# Reshaping a minibinder for 3-dehydroquinate dehydratase

This site on 3-dehydroquinate dehydratase from Methanocella arvoryzae poses a problem of mixed chemistry. Hydrophobic side chains lie among charged residues and loops with exposed backbone, so a binder must cover the greasy patches while compensating any polar groups it takes away from water.

The target sequence is: MDFPPKVVASVTSKDDAKEAIALGADVVEVRVDLVGGDGPGLVESIYYDIGCPIIVTIRPKFEGGEFDGTDAERVQLFKKLTPYADFADFELRAKNLDELLTTITGTDAVPIVSYHDFDRTPSNEEMLSIINRSVEKGAIGKLAVMPKDMTDVLRLLEITLKSKRPVCTISMGSLGQHSRLVAPVYGSLLTYGYVRRPVAPGQIRVDQLLEGLRILGLR

The starting design is a 69-residue helical minibinder: MIRLPVDPRDPESRRKAKRLLSLLLGDPSDPETRERYADRRAPRPNPEVRRRAEEYLREAEREYERRRR

This is the structural model for those sequences.
Amino acid sequence: MDFPPKVVASVTSKDDAKEAIALGADVVEVRVDLVGGDGPGLVESIYYDIGCPIIVTIRPKFEGGEFDGTDAERVQLFKKLTPYADFADFELRAKNLDELLTTITGTDAVPIVSYHDFDRTPSNEEMLSIINRSVEKGAIGKLAVMPKDMTDVLRLLEITLKSKRPVCTISMGSLGQHSRLVAPVYGSLLTYGYVRRPVAPGQIRVDQLLEGLRILGLR
Amino acid sequence: MIRLPVDPRDPESRRKAKRLLSLLLGDPSDPETRERYADRRAPRPNPEVRRRAEEYLREAEREYERRRR
Repeated sequence: MDFPPKVVASVTSKDDAKEAIALGADVVEVRVDLVGGDGPGLVESIYYDIGCPIIVTIRPKFEGGEFDGTDAERVQLFKKLTPYADFADFELRAKNLDELLTTITGTDAVPIVSYHDFDRTPSNEEMLSIINRSVEKGAIGKLAVMPKDMTDVLRLLEITLKSKRPVCTISMGSLGQHSRLVAPVYGSLLTYGYVRRPVAPGQIRVDQLLEGLRILGLR
Repeated sequence: MIRLPVDPRDPESRRKAKRLLSLLLGDPSDPETRERYADRRAPRPNPEVRRRAEEYLREAEREYERRRR
């Protein structure tokens, strides 16, 4: 294993961010799209008052989020927030991905390029293609897909091992829940958990994730 | 070995690669790592992490030069 896996806590409040760090999370993801108008203030307060590593995520509706503004408004919001970020999450399928990537130039933020399929698990060839394209644009390629059966979960884990790229891979839903513990065994760099409420199908609580990773010898 | 996307001749690409390595190689149980992020004015990253990051980047530069011709 080249890198120990990092536990990311997805949060929508400062109290959840504080609790996540107290439980031992490595990084806090702020889902700005889920917070709404107070989202920028939350990112800033976590930066100044907690001081942990931050992922800024403003998830558009076409990738399963709730951001309700225009592409231009999302770019401006990223420009405001990337100075506070250690990572920024941009979608491979965003029409303006190259413009979004400019929002981190000159900042400390590292780009995650993500792809979500809430309906199915693509073929292995498609998944590897998505990973390669994502990593060419970002520093980490994040792939989250929905399994229909356990073979789909196994295929997600297989491509994780084969990619040899800096990836985060997730088999979503209840069928894929164990992949959040097991994908790091195969080279997934990040795993996402929650403190009080899941923000994605099949998430595991941060403290349970950390304990599971310790049992697996990854922490 | 995972290969990071780095262009060693592009200063921005090098800076992002160094930052990513620092974020990935940091030990979350290490008190110095936690102190660094709990106070944004904290000292530079752990010397071991910095040394490994520099070694990784030199390897990427050698790979880039070989592929150039």

All structures and binding effects described here are computed predictions, not measurements. Each candidate is made from the current lead, the best design so far, and compared with it.

## 1. L20I

Swapping L20I in the binder's first helix puts the candidate far behind in the prediction. L20 rests against the target's V110, A139 and I140, while the isoleucine version cannot be placed reliably. Isoleucine is similarly hydrophobic but branches closer to the backbone, which may suit both the helix and this patch poorly. The starting design remains the lead.

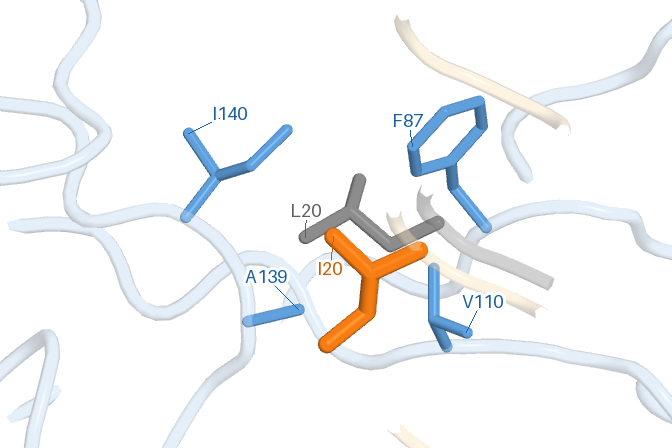
L20I beside target F87, V110, A139 and I140, with the old side chain gray, the new one orange and target residues blue. Throughout, dashed lines are the polar contacts of just the one model drawn; the description keeps to bonds found in a majority of the models.

## 2. R19N

R19N, one position earlier, is strongly disfavored by the calculation. The arginine forms a salt bridge with target D86 and lies against D108 and V110. Asparagine is short and neutral, so it probably lacks the reach and charge for this acidic region, although the new pose is too uncertain to confirm that. R19 stays.

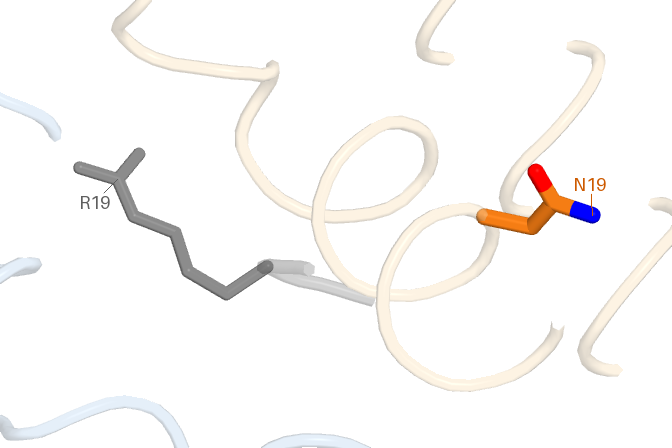
R19N, with the old binder overlaid on the new pose and no target residue near enough to draw.

## 3. R40Y

With R40Y, in the loop after the second helix, predicted binding is reduced. R40 touches target Y47, hydrogen-bonds to the backbone of C52 and pairs with D86. No dependable pose emerges for tyrosine, but a rigid, neutral ring plausibly cannot do the varied jobs of a flexible, charged chain. The swap is dropped.

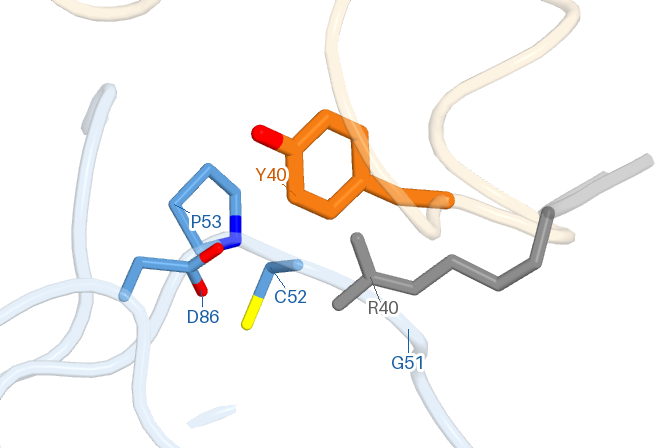
R40Y near target G51, C52, P53 and D86, with the old binder overlaid on the new pose.

## 4. P28Y

P28Y, in the loop between the first two helices, comes out ahead in the prediction. Proline meets only D26 on the target, whereas tyrosine keeps that contact and reaches P53. Aromatic rings pack well against proline, which may explain the gain. Elsewhere, the binder's S29 and Y37 gain hydrogen bonds to target R219 and D86, respectively. This candidate becomes the current lead.

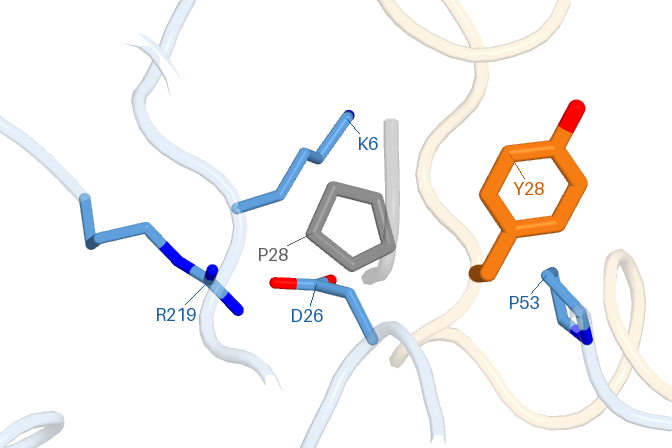
P28Y with target K6, D26, P53 and R219.

## 5. G26A and Y37W

Together, G26A in that same loop and Y37W in the second helix slightly improve predicted binding. Alanine preserves glycine's backbone hydrogen bond to target K6. Tryptophan retains tyrosine's packing against target C52, P53 and D86, extends it to G51, and trades a hydrogen bond with D86 for one with the C52 backbone.

A stiffer loop or a broader ring could be responsible, but this comparison cannot separate them. Both swaps are carried forward.

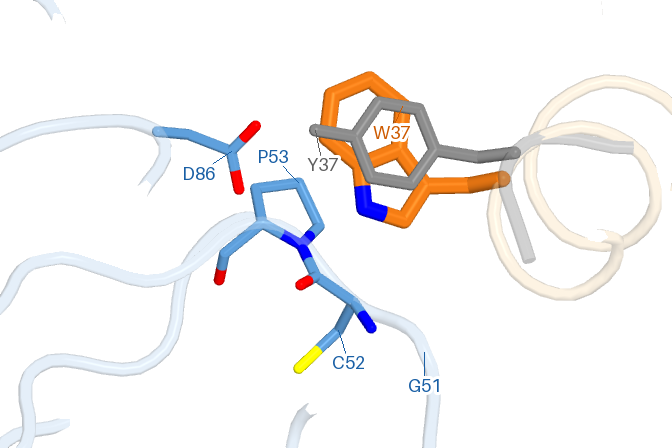
Y37W against target G51, C52, P53 and D86.

## 6. A38R

The calculation favors A38R, also in the second helix. Alanine makes a backbone hydrogen bond with target G51, while arginine only grazes I50 and G51. The binder's W37 also loses its hydrogen bond to target C52, so the contacts do not explain the improvement. R38 joins the current lead.

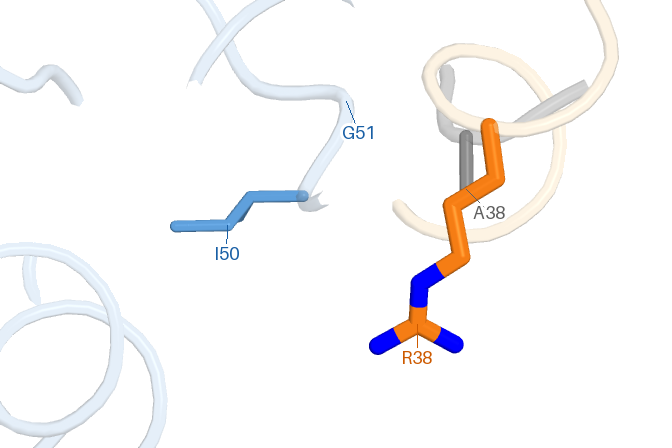
A38R beside target I50 and G51.

## 7. S13E

S13E, in the first helix, leaves predicted binding essentially unchanged. Neither serine nor glutamate keeps lasting contact with the target, so the added charge presumably has no partner. Some contacts shift elsewhere to no net effect, and the lead keeps S13.

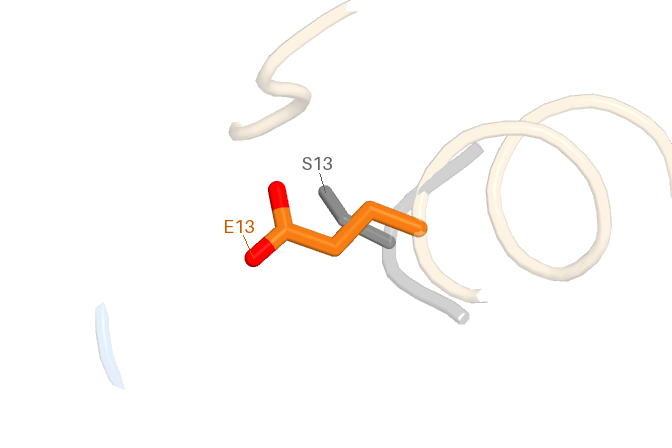
S13E, with no target residue close enough to show.

## 8. E35R

E35R, a charge reversal in the second helix, is expected to hurt binding. Neither side chain steadily engages the target, and contacts gained elsewhere offer no explanation. One possibility is that another arginine adds repulsion within a binder already rich in them. E35 is retained.

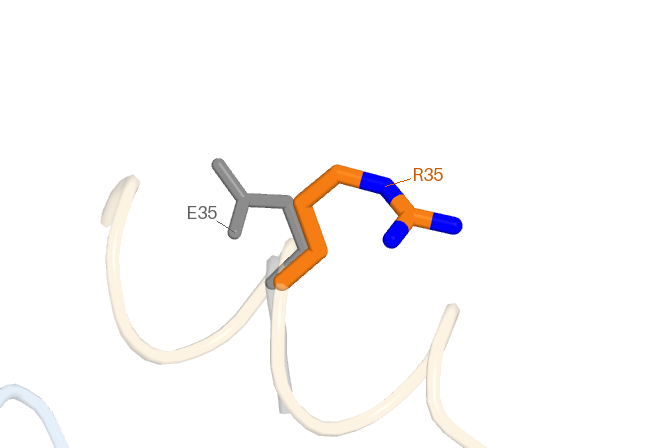
E35R, with no target residue within drawing range.

## 9. W37Y

Restoring tyrosine with W37Y comes out about level in the prediction. The smaller ring still covers target G51, C52 and P53, though it loses D86. In this background tryptophan has no clear advantage, a reason for caution about crediting it with the gain in candidate 5. The current lead keeps W37.

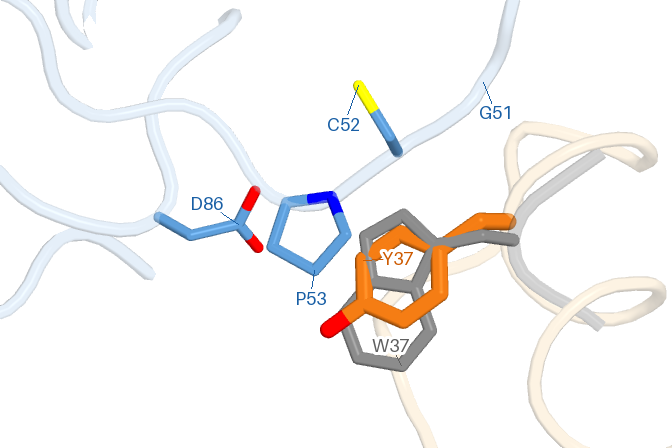
W37Y with target G51, C52, P53 and D86.

## 10. Y28L

The loop swap Y28L is neither favored nor disfavored by the calculation. Leucine gives up tyrosine's contact with target K6 but still spans D26 and P53. This suggests that the benefit in candidate 4 comes from enough nonpolar bulk to reach P53, whether aromatic or not. Y28 remains in place.

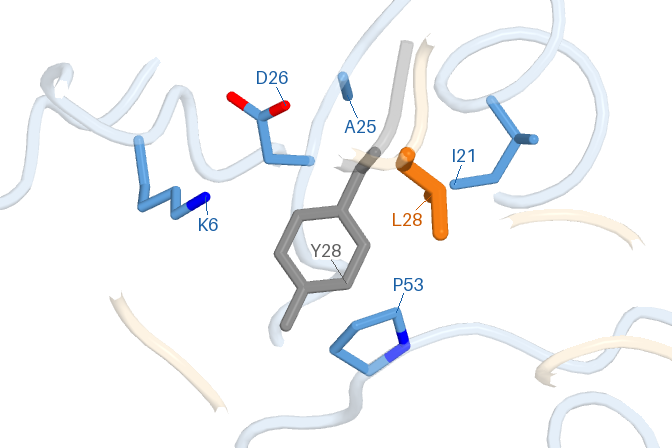
Y28L among target K6, I21, A25, D26 and P53.

## 11. Y28K and R40L

Predicted binding is sharply reduced when the loop swaps Y28K and R40L are combined. Lysine forms a salt bridge with target D26 and a hydrogen bond to the G24 backbone, but it loses tyrosine's packing and approaches the target's positively charged R219. At binder position 40, arginine by now lies against target Y47 and Y48, whereas leucine touches Y47, G51 and C52.

Lost packing, charge repulsion or removal of the arginine could each contribute, so neither swap can be blamed alone. Both are discarded.

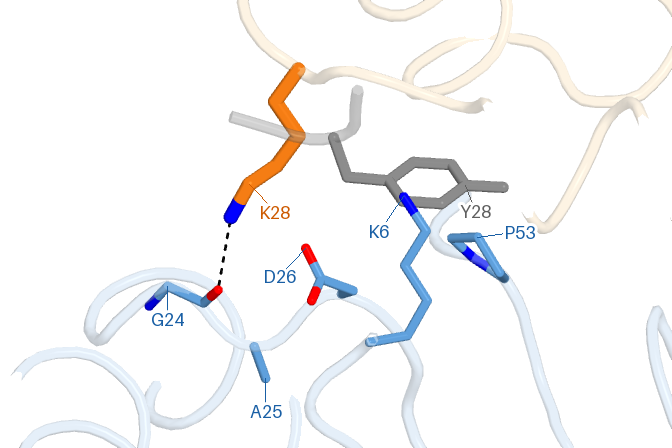
Y28K with target K6, G24, A25, D26 and P53.

## 12. K16M and A26D

Pairing K16M in the first helix with A26D in the following loop makes little difference to predicted binding. Lysine contacts target I104 and A109 and hydrogen-bonds to the A109 backbone, while methionine settles against V110 and P111 instead. Aspartate keeps the bond to target K6, which uses the binder's backbone and so needs no particular side chain. New packing may offset the lost hydrogen bond, or the swaps may mask each other. Neither is adopted.

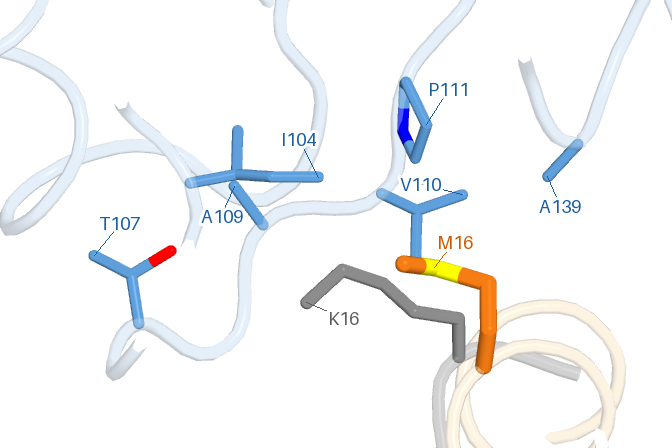
K16M near target I104, T107, A109, V110, P111 and A139.

## 13. L25F and W37N

L25F in the first helix and W37N in the second roughly tie with the current lead in the prediction. Phenylalanine sits against target F3, as leucine does. Asparagine gives up tryptophan's contacts with target C52, P53 and D86, but stays against G51 and hydrogen-bonds to its backbone. A large ring at position 37 thus seems dispensable, at least alongside F25. The lead is unaltered.

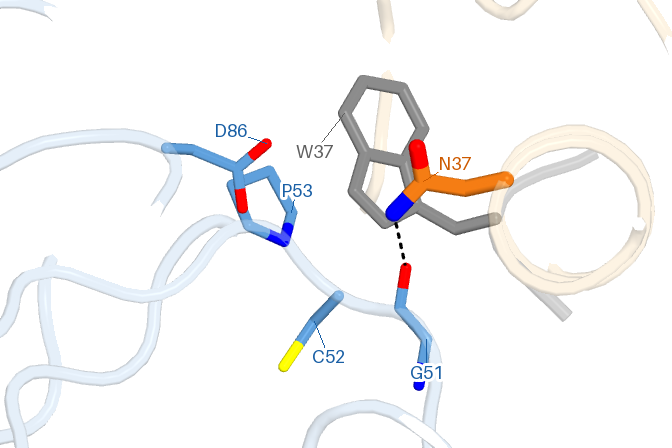
W37N beside target G51, C52, P53 and D86.

## 14. E59R

E59R, in the third helix, is expected neither to help nor to hurt. Neither residue has a persistent partner on the target. The binder's R40 regains its salt bridge with target D86, yet the candidate is no further ahead, so an attractive contact need not signal an overall gain. E59 stays.

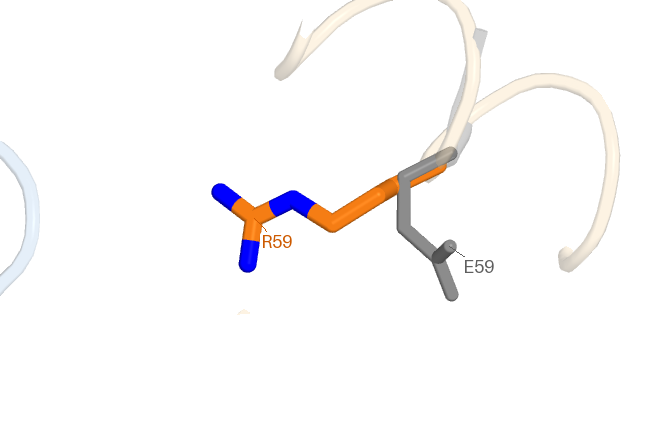
E59R, with no target residue near enough to appear.

## 15. P5D

Predicted binding holds about steady with P5D, in the binder's N-terminal loop. Proline lies against target V135 and A139, whereas aspartate forms a salt bridge with R165. The new charge pair may simply repay the lost hydrophobic contact, and the swap is not kept.

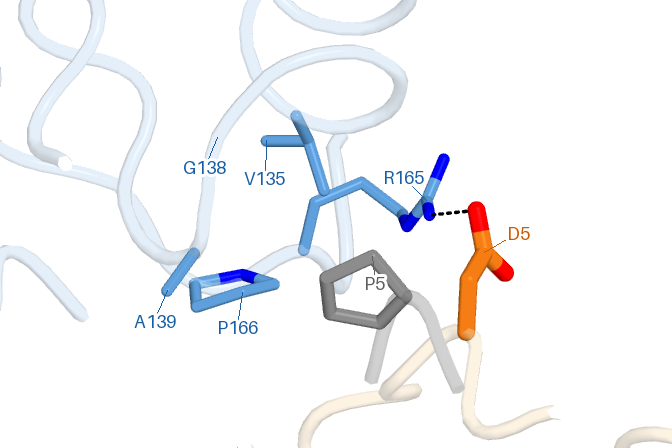
P5D with target V135, G138, A139, R165 and P166.

## The final design

The best design is candidate 6, which carries G26A, P28Y, Y37W and A38R. It comes out far ahead of the start in the prediction, and its interface is modelled with moderate confidence.

Its sequence is: MIRLPVDPRDPESRRKAKRLLSLLLADYSDPETRERWRDRRAPRPNPEVRRRAEEYLREAEREYERRRR

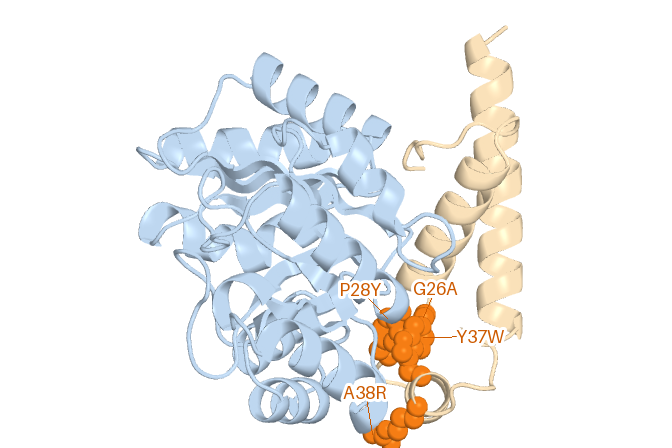
The final complex, with the target pale blue, the binder pale orange and side chains that differ from the start as orange spheres.

## What this target wants from a binder

The predictions favor a first helix with leucine at position 20, against target V110, A139 and I140, and arginine at 19, near the acidic D86 and D108. The binder's L21, L23, L24 and L25 extend the hydrophobic face over target F3, F87 and L189, though their individual importance is untested.

Beyond that helix, the calculation prefers tyrosine or leucine at binder position 28, spanning target D26 and P53. It also favors arginine at 40, beside target Y47, and arginine at 38, for reasons the contacts leave open. Binder position 26 bonds through its backbone, while 5, 13, 37 and 59 tolerate the alternatives tried.

The swaps predicted to hurt, and so to avoid, are isoleucine at 20, asparagine at 19, tyrosine at 40, arginine at 35, and lysine at 28 combined with leucine at 40. In these models, no candidate that trades packing for a salt bridge at the swapped position comes out ahead.